Designing a minibinder for a Metamycoplasma hominis leucine-rich repeat protein

The target is a leucine-rich repeat domain-containing protein from Metamycoplasma hominis.

Target sequence: MAKAFENRKKVIIPNFVKKIEEGAFADLNLKEVVLNEGIERIGSNAFKNSRLEVATIPNSVKKIGTNAFLAGVWHYYYNGQIFYPSLKEVYYKGNKNNTPWNWKDIGIDINIVKEI

Starting binder sequence: MRIQVGLFVKLDDGEIVARAPTDEVLDRVAERLNDDDDDDEDEKEIDLTIDVDGKPAPALVIVYRA

Here is the predicted structure of the unmutated complex.
């Protein structure tokens, strides 16, 4: 089977990055993010509207801001706007029921989170 | 045509952060890409010096081409 040509927007965060500031990757057309094992903080809206489908979150993360992973696209209509979420898989290298953040507040449905 | 970038800045305390690029940074990156570069790979890295709180800081830009 021939491999499909897909636009693979995978961001690998460089080693030694400790913090992703507010909005750092907002509105980018990203498909996957791989966070380095030393990262500690992810700011509000960091990946908001980024179309991420896959995220892997290391256990080193101590804080994640509001809507940091509210990934998807807005469609605008005459009478308002609708958000279409894009996240399908979230891998977490810790205990998802014992985190310093609330998954819904950061834009993630806890039911798609898989512990690894 | 929109350029998608990751901007990574080394602060005075040695901490490296990812930061949203300003329009000025995006313009500088676009000019560097329009110079006489050959074929690009999937990702391109550009070294910049940017202003952080009035002081120059080294930064790395990774360009995510569409």
């Amino acid at each position: 089977m021939a491999k499909a040509f897909e636009n693979r927007k995978k961001v690998i965060i460089p080693n030694f990055v400790k913090k992703i500031e507010e909005g750092a990757f907002a509105d980018l057309n990203l498909k996957e993010v791989v966070l380095n094992e030393g990262i500690e903080r992810i700011g509000s809206n960091a990946f908001k509207n980024s179309r991420l489908e896959v995220a892997t979150i290391p256990n080193s993360v101590k804080k994640i801001g509001t809507n940091a992973f509210l990934a998807g696209v807005w469609h605008y209509y005459y009478n308002g706007q609708i958000f279409y979420p894009s996240l399908k898989e979230v891998y977490y290298k810790g205990n998802k029921n014992n985190t310093p953040w609330n998954w819904k507040d950061i834009g993630i449905d806890i039911n798609i989170v898989k512990e690894i | 045509m929109r350029i998608q970038v990751g901007l990574f800045v080394k602060l005075d305390d040695g901490e490296i952060v990812a930061r949203a690029p300003t329009d000025e940074v995006l313009d500088r990156v676009a000019e560097r890409l329009n110079d006489d570069d050959d074929d690009d790979e999937d990702e391109k890295e550009i070294d910049l010096t940017i202003d952080v709180d009035g002081k120059p800081a080294p930064a790395l830009v990774i360009v995510y081409r569409a």

All structures and binding effects described here are predicted by computation, not measured in a laboratory.

Q: Are the binder mutations Phe8→Trp and Arg19→Tyr predicted to give the target a stronger partner than the starting design?

A: No, a far weaker one, with no reliable placement on the target. Phe8, on the binder's first strand, lies against target Ile13, Pro14, Val17 and Phe25, while Arg19, in a loop, forms a salt bridge with target Glu21. Tryptophan may crowd the hydrophobic patch, and tyrosine lacks the positive charge, but their effects cannot be separated.

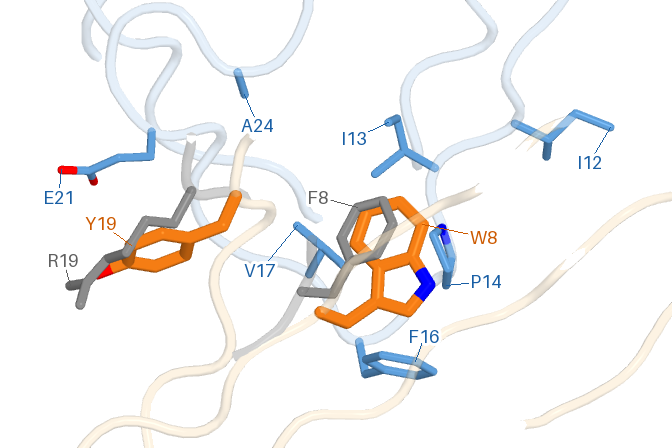
Phe8→Trp and Arg19→Tyr near target Ile13, Pro14, Val17 and Glu21, with old side chains gray, new ones orange and target residues blue. These views use one predicted model apiece and draw its polar contacts as dashes; the discussion ignores those that don't recur across predictions.

Q: How does Tyr64→Ile affect modelled binding?

A: It probably outperforms the starting design. Tyrosine at this loop position touches target Val11, whereas isoleucine reaches target Leu30. A compact, branched side chain may fit these aliphatic residues better than a ring with a polar tip. This variant becomes the working design.

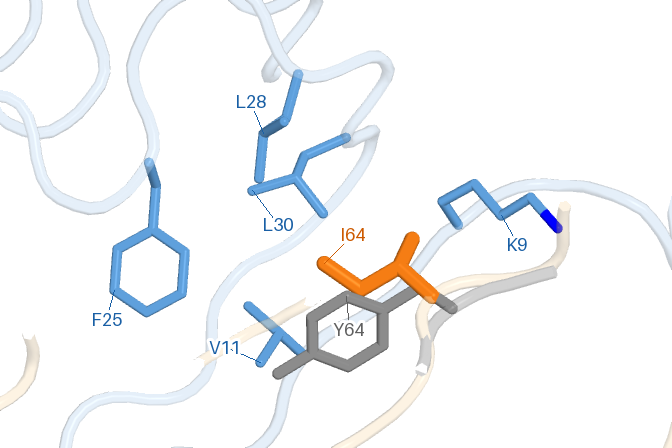
Tyr64→Ile beside target Lys9, Val11 and Leu30.

Q: Are Arg19→Tyr and Ala20→Leu predicted to strengthen or weaken binding?

A: To weaken it greatly, leaving no dependable model of the complex. Tyrosine again removes the charge that pairs with target Glu21, while leucine enlarges a loop residue that only grazes target Gly23 and Ala24. Arg19→Tyr is common to this round and the first, making it a suspect, though neither round isolates it.

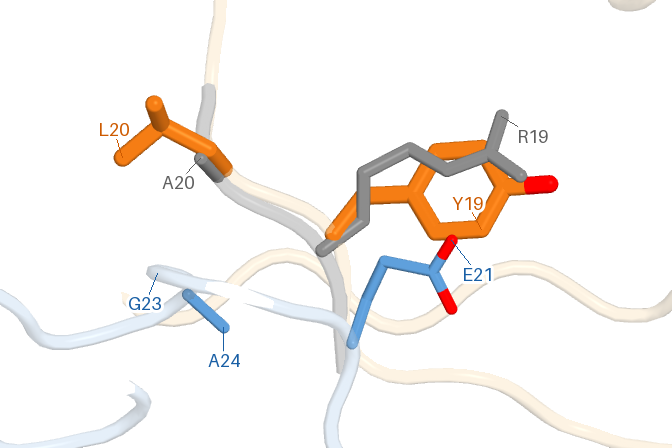
Arg19→Tyr and Ala20→Leu near target Glu21, Gly23 and Ala24.

Q: Is the binder expected to bind better with Phe8→Leu and Ala20→Gly?

A: No, worse. Leu8 keeps target Pro14 and Val17 but loses Ile13 and Phe25, and Gly20 merely brushes target Ala24. Binder Ile62 gains contact with target Val11, evidently without compensating. Leucine may cover too little of the hydrophobic patch, although glycine could also loosen the loop.

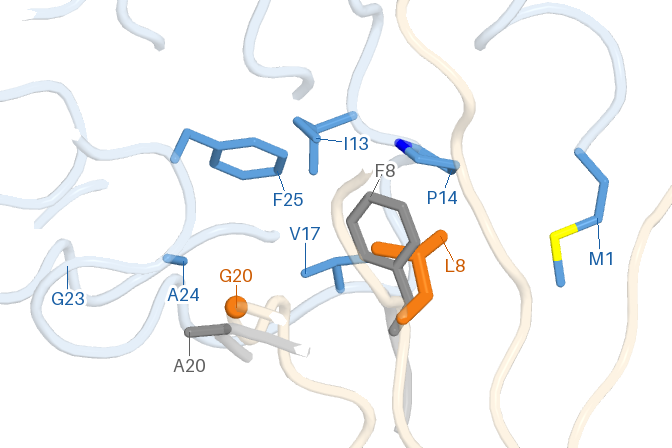
Phe8→Leu and Ala20→Gly with target Ile13, Pro14, Val17, Ala24 and Phe25.

Q: Does Pro21→Gln give the target a stronger predicted partner than the working design?

A: No, an equivalent one. Proline in this binder loop just skims target Ala24, and glutamine skims Ala24 and Leu28. Neither makes substantial contact, which suggests a position on the rim of the interface. The working design keeps its proline.

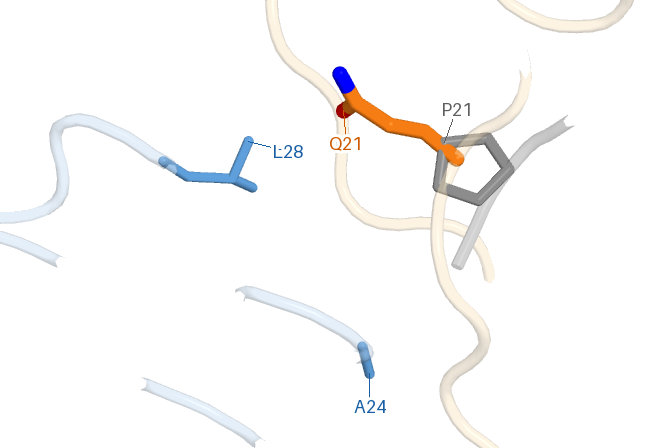
Pro21→Gln near target Ala24 and Leu28.

Q: How do Glu15→Asp and Arg19→Asn compare with the working design?

A: They probably underperform it by a wide margin, and the binder's position becomes uncertain. Glu15, on the second strand, touches target Lys18 and forms a salt bridge with target Arg41. Aspartate keeps the charge with less reach, while neutral asparagine cannot replace Arg19's salt bridge to target Glu21. Both charge pairs may suffer.

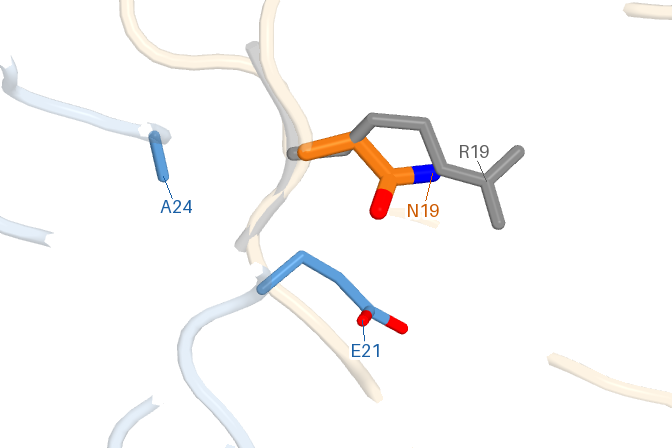
Arg19→Asn near target Glu21 and Ala24.

Q: Do Arg19→Gln and Ala20→Leu strengthen or weaken computed binding?

A: They weaken it. Gln19 still lies against target Glu21 but forms no salt bridge, and Leu20 makes firmer contact with target Gly23 than alanine does. The lost charge is a plausible cause. With Leu20 present in both, this variant fares less badly than the Tyr19 one, perhaps because glutamine better resembles arginine's flexible chain.

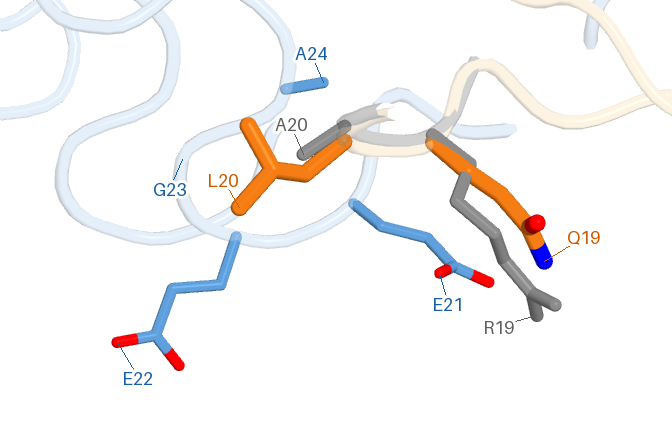
Arg19→Gln and Ala20→Leu beside target Glu21, Glu22, Gly23 and Ala24.

Q: Does the binder bind better in the model with Arg19→Glu?

A: No, far worse, and no trustworthy binding arrangement emerges. As the only mutation, it shows that position 19 matters in its own right. A negative charge replaces the positive one facing target Glu21, presumably turning attraction into repulsion.

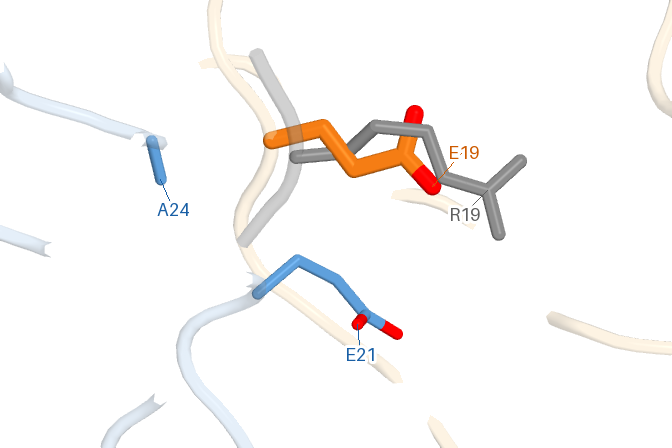
Arg19→Glu with target Glu21 and Ala24.

Q: Would Phe8→Met and Arg19→Lys be expected to make a stronger partner for the target?

A: No, a weaker one. Lys19 preserves the salt bridge to target Glu21. Met8, like leucine before it, holds target Pro14 and Val17 but gives up Ile13 and Phe25. That repeated loss suggests the patch suits phenylalanine's flat ring, though lysine may carry a cost too.

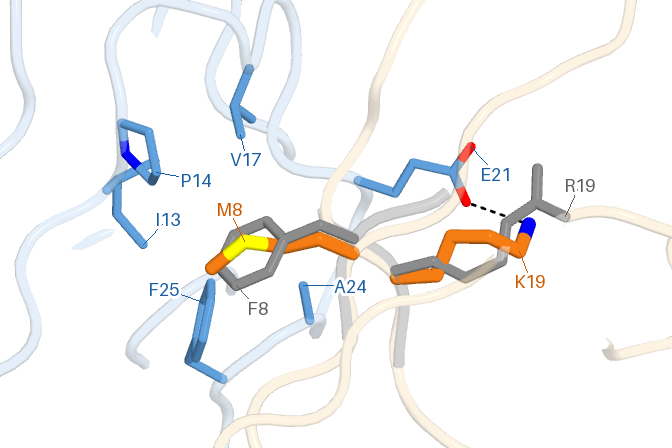
Phe8→Met and Arg19→Lys near target Ile13, Pro14, Val17, Glu21 and Phe25.

Q: How does Ala18→Trp affect predicted binding relative to the working design?

A: It probably falls far short, and the binder cannot be placed with confidence. Ala18, on the second strand, makes backbone hydrogen bonds with target Lys19 and Glu21, and its methyl group rests against target Ile20 and Phe25. With the backbones this close, tryptophan likely has no room.

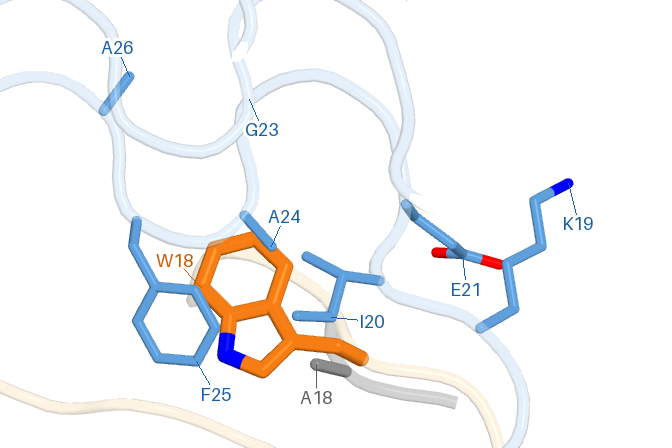
Ala18→Trp laid onto the earlier design's pose, among target Lys19, Ile20, Glu21 and Phe25.

Q: Are Gln4→Arg and Arg65→Asp predicted to strengthen or weaken binding?

A: To weaken it. In the loop at position 4, arginine keeps contact with target Leu28 but loses glutamine's hydrogen bond to the backbone of target Asn29. Near the C-terminus, Arg65 lies against target Lys9, whereas aspartate makes no lasting contact. Binder Glu15 also loses its salt bridge to target Arg41. Any of these losses could contribute.

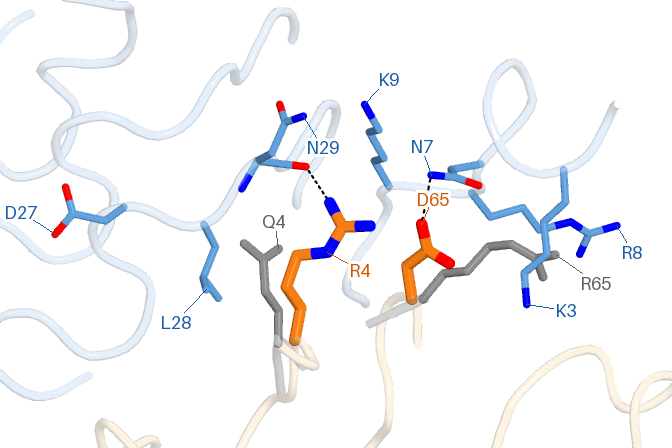
Gln4→Arg and Arg65→Asp near target Lys9, Leu28 and Asn29.

Q: Is binding expected to be better with Ala20→Lys and Ala66→Thr?

A: Yes, better. Lys20 settles against target Gly23 and Ala24, which alanine only grazes. At the C-terminus, a faint touch on target Lys9 gives way to a backbone hydrogen bond between Thr66 and target Arg8, and binder Arg65 gains a backbone hydrogen bond with target Lys9. Both regions seem better anchored, so neither mutation can take sole credit. Both enter the working design.

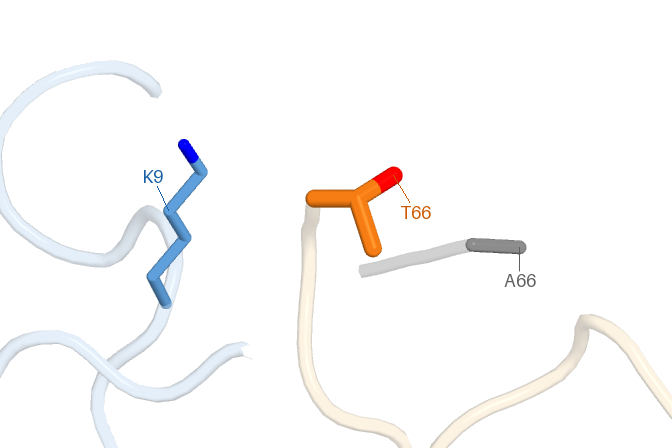
Ala66→Thr near target Lys9, with the old binder laid onto the new pose.

Q: Do Arg2→Asp and Ala18→Gly give the target a stronger partner in the model?

A: No, a weaker one. Neither residue at position 2 makes steady contact. Gly18 keeps its backbone hydrogen bonds but has no methyl group for target Ile20 and Phe25, a likely cost. Binder Gln4 gains a hydrogen bond to the backbone of target Asp27, but Lys20, Ile64 and Arg65 lose their links to target Ala24, Val11 and Lys9, respectively.

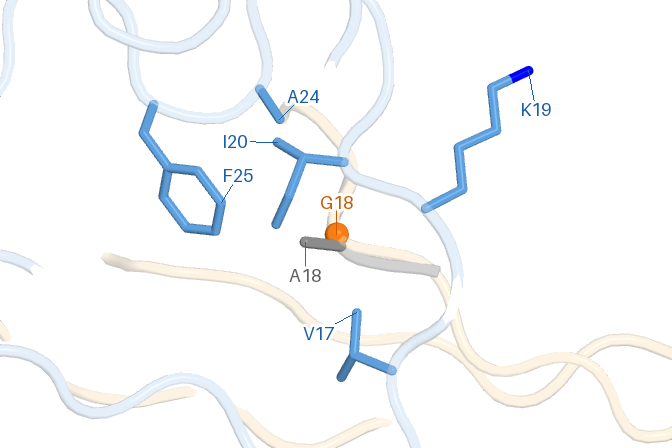
Ala18→Gly beside target Lys19, Ile20 and Phe25.

Q: How do Gly6→Phe and Arg65→Pro compare with the working design in computed binding?

A: They probably underperform it. On the first strand, Gly6 scarcely reaches target Phe25, whereas phenylalanine contacts target Val11, Phe25, Leu28 and Leu30. However, binder Phe8 loses target Ile13, and Ile64 loses target Lys9 and Leu30, so the new ring may displace its neighbors. Pro65 gives up contact with target Arg8 and, having no amide hydrogen, may be unable to keep the backbone bond to target Lys9.

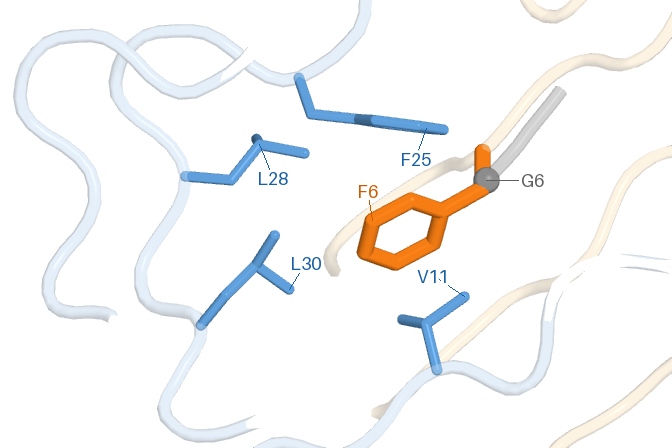
Gly6→Phe among target Val11, Phe25, Leu28 and Leu30.

Q: Are Gly6→Phe and Ala18→Gly together predicted to strengthen or weaken binding?

A: To weaken it. Phe6 reaches the same hydrophobic target residues, and binder Ile64 again loses target Leu30, suggesting that they compete for space. Gly18 forfeits target Ile20 and Phe25, and binder Arg65 loses its backbone bond to target Lys9. The new ring's contacts apparently do not cover these losses.

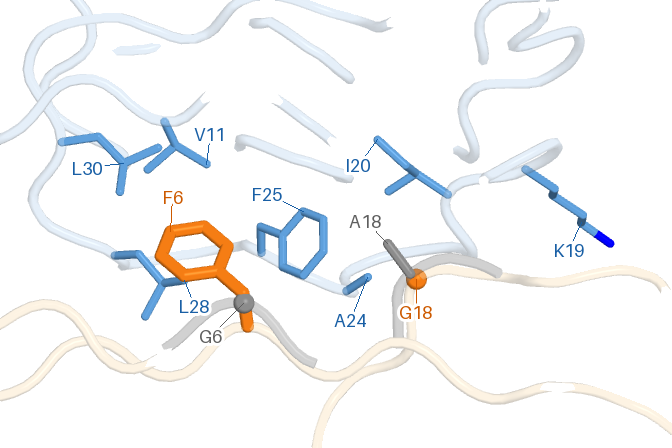
Gly6→Phe and Ala18→Gly with target Val11, Ile20, Phe25, Leu28 and Leu30.

Q: Is the binder expected to bind better with Ala18→Gly alone?

A: No, far worse. The binder shifts on the target, and Gly18 keeps its backbone bonds while losing target Ile20 and Phe25. Binder Gln4 bonds to the backbone of target Asp27 but no longer rests against Asn29, and Ile64 and Arg65 lose their links to target Val11 and Lys9. Alanine's methyl group seems to help seat the whole binder. The contacts do not explain why glycine costs more alone than with Arg2→Asp.

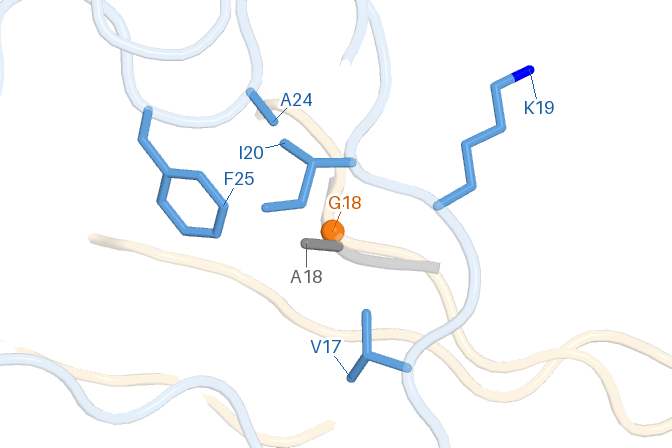
Ala18→Gly near target Val17, Lys19, Ile20, Ala24 and Phe25.

Q: Which design is best overall, and what does this target want from a binder?

A: The best carries Tyr64→Ile, Ala20→Lys and Ala66→Thr. It is predicted to bind far better than the starting design, with a confidently modelled interface.

Final binder sequence: MRIQVGLFVKLDDGEIVARKPTDEVLDRVAERLNDDDDDDEDEKEIDLTIDVDGKPAPALVIVIRT

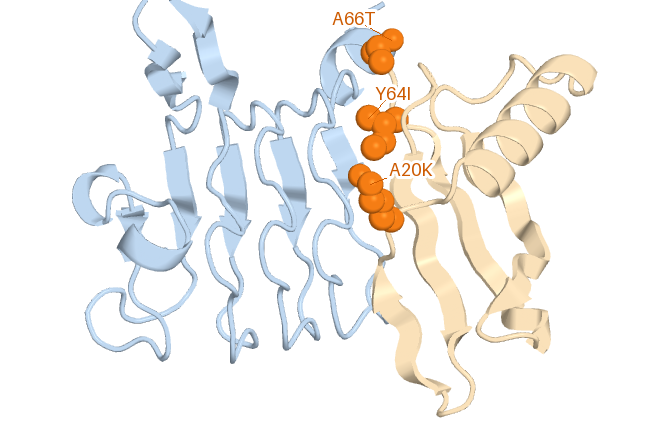
The final complex, with the target pale blue, the binder pale orange and side chains that differ from the start as orange spheres.

The predictions favor a binder strand whose Ile16 and Ala18 make backbone hydrogen bonds with target Lys18, Lys19 and Glu21. Position 18 does best with alanine, small enough to fit yet able to touch target Ile20 and Phe25. Position 19 favors a positive charge facing target Glu21, with arginine in the best design, and position 8 favors phenylalanine over the patch of target Ile13, Pro14, Val17 and Phe25.

Around that core, the models favor an aliphatic Ile64 against target Val11 and Leu30, and the pairing of Lys20, on target Gly23 and Ala24, with Thr66, in a tail whose backbone bonds to target Arg8 and Lys9. Binder Gln4, Glu15 and Arg65 are worth keeping, though each was changed only alongside another mutation, while position 21 tolerates glutamine.

The predictions argue most clearly against glycine or tryptophan at position 18 and a negative charge at 19. Less directly, they disfavor neutral residues at 19, replacing Phe8, and a bulky ring at position 6 that appears to gain its contacts at its neighbors' expense.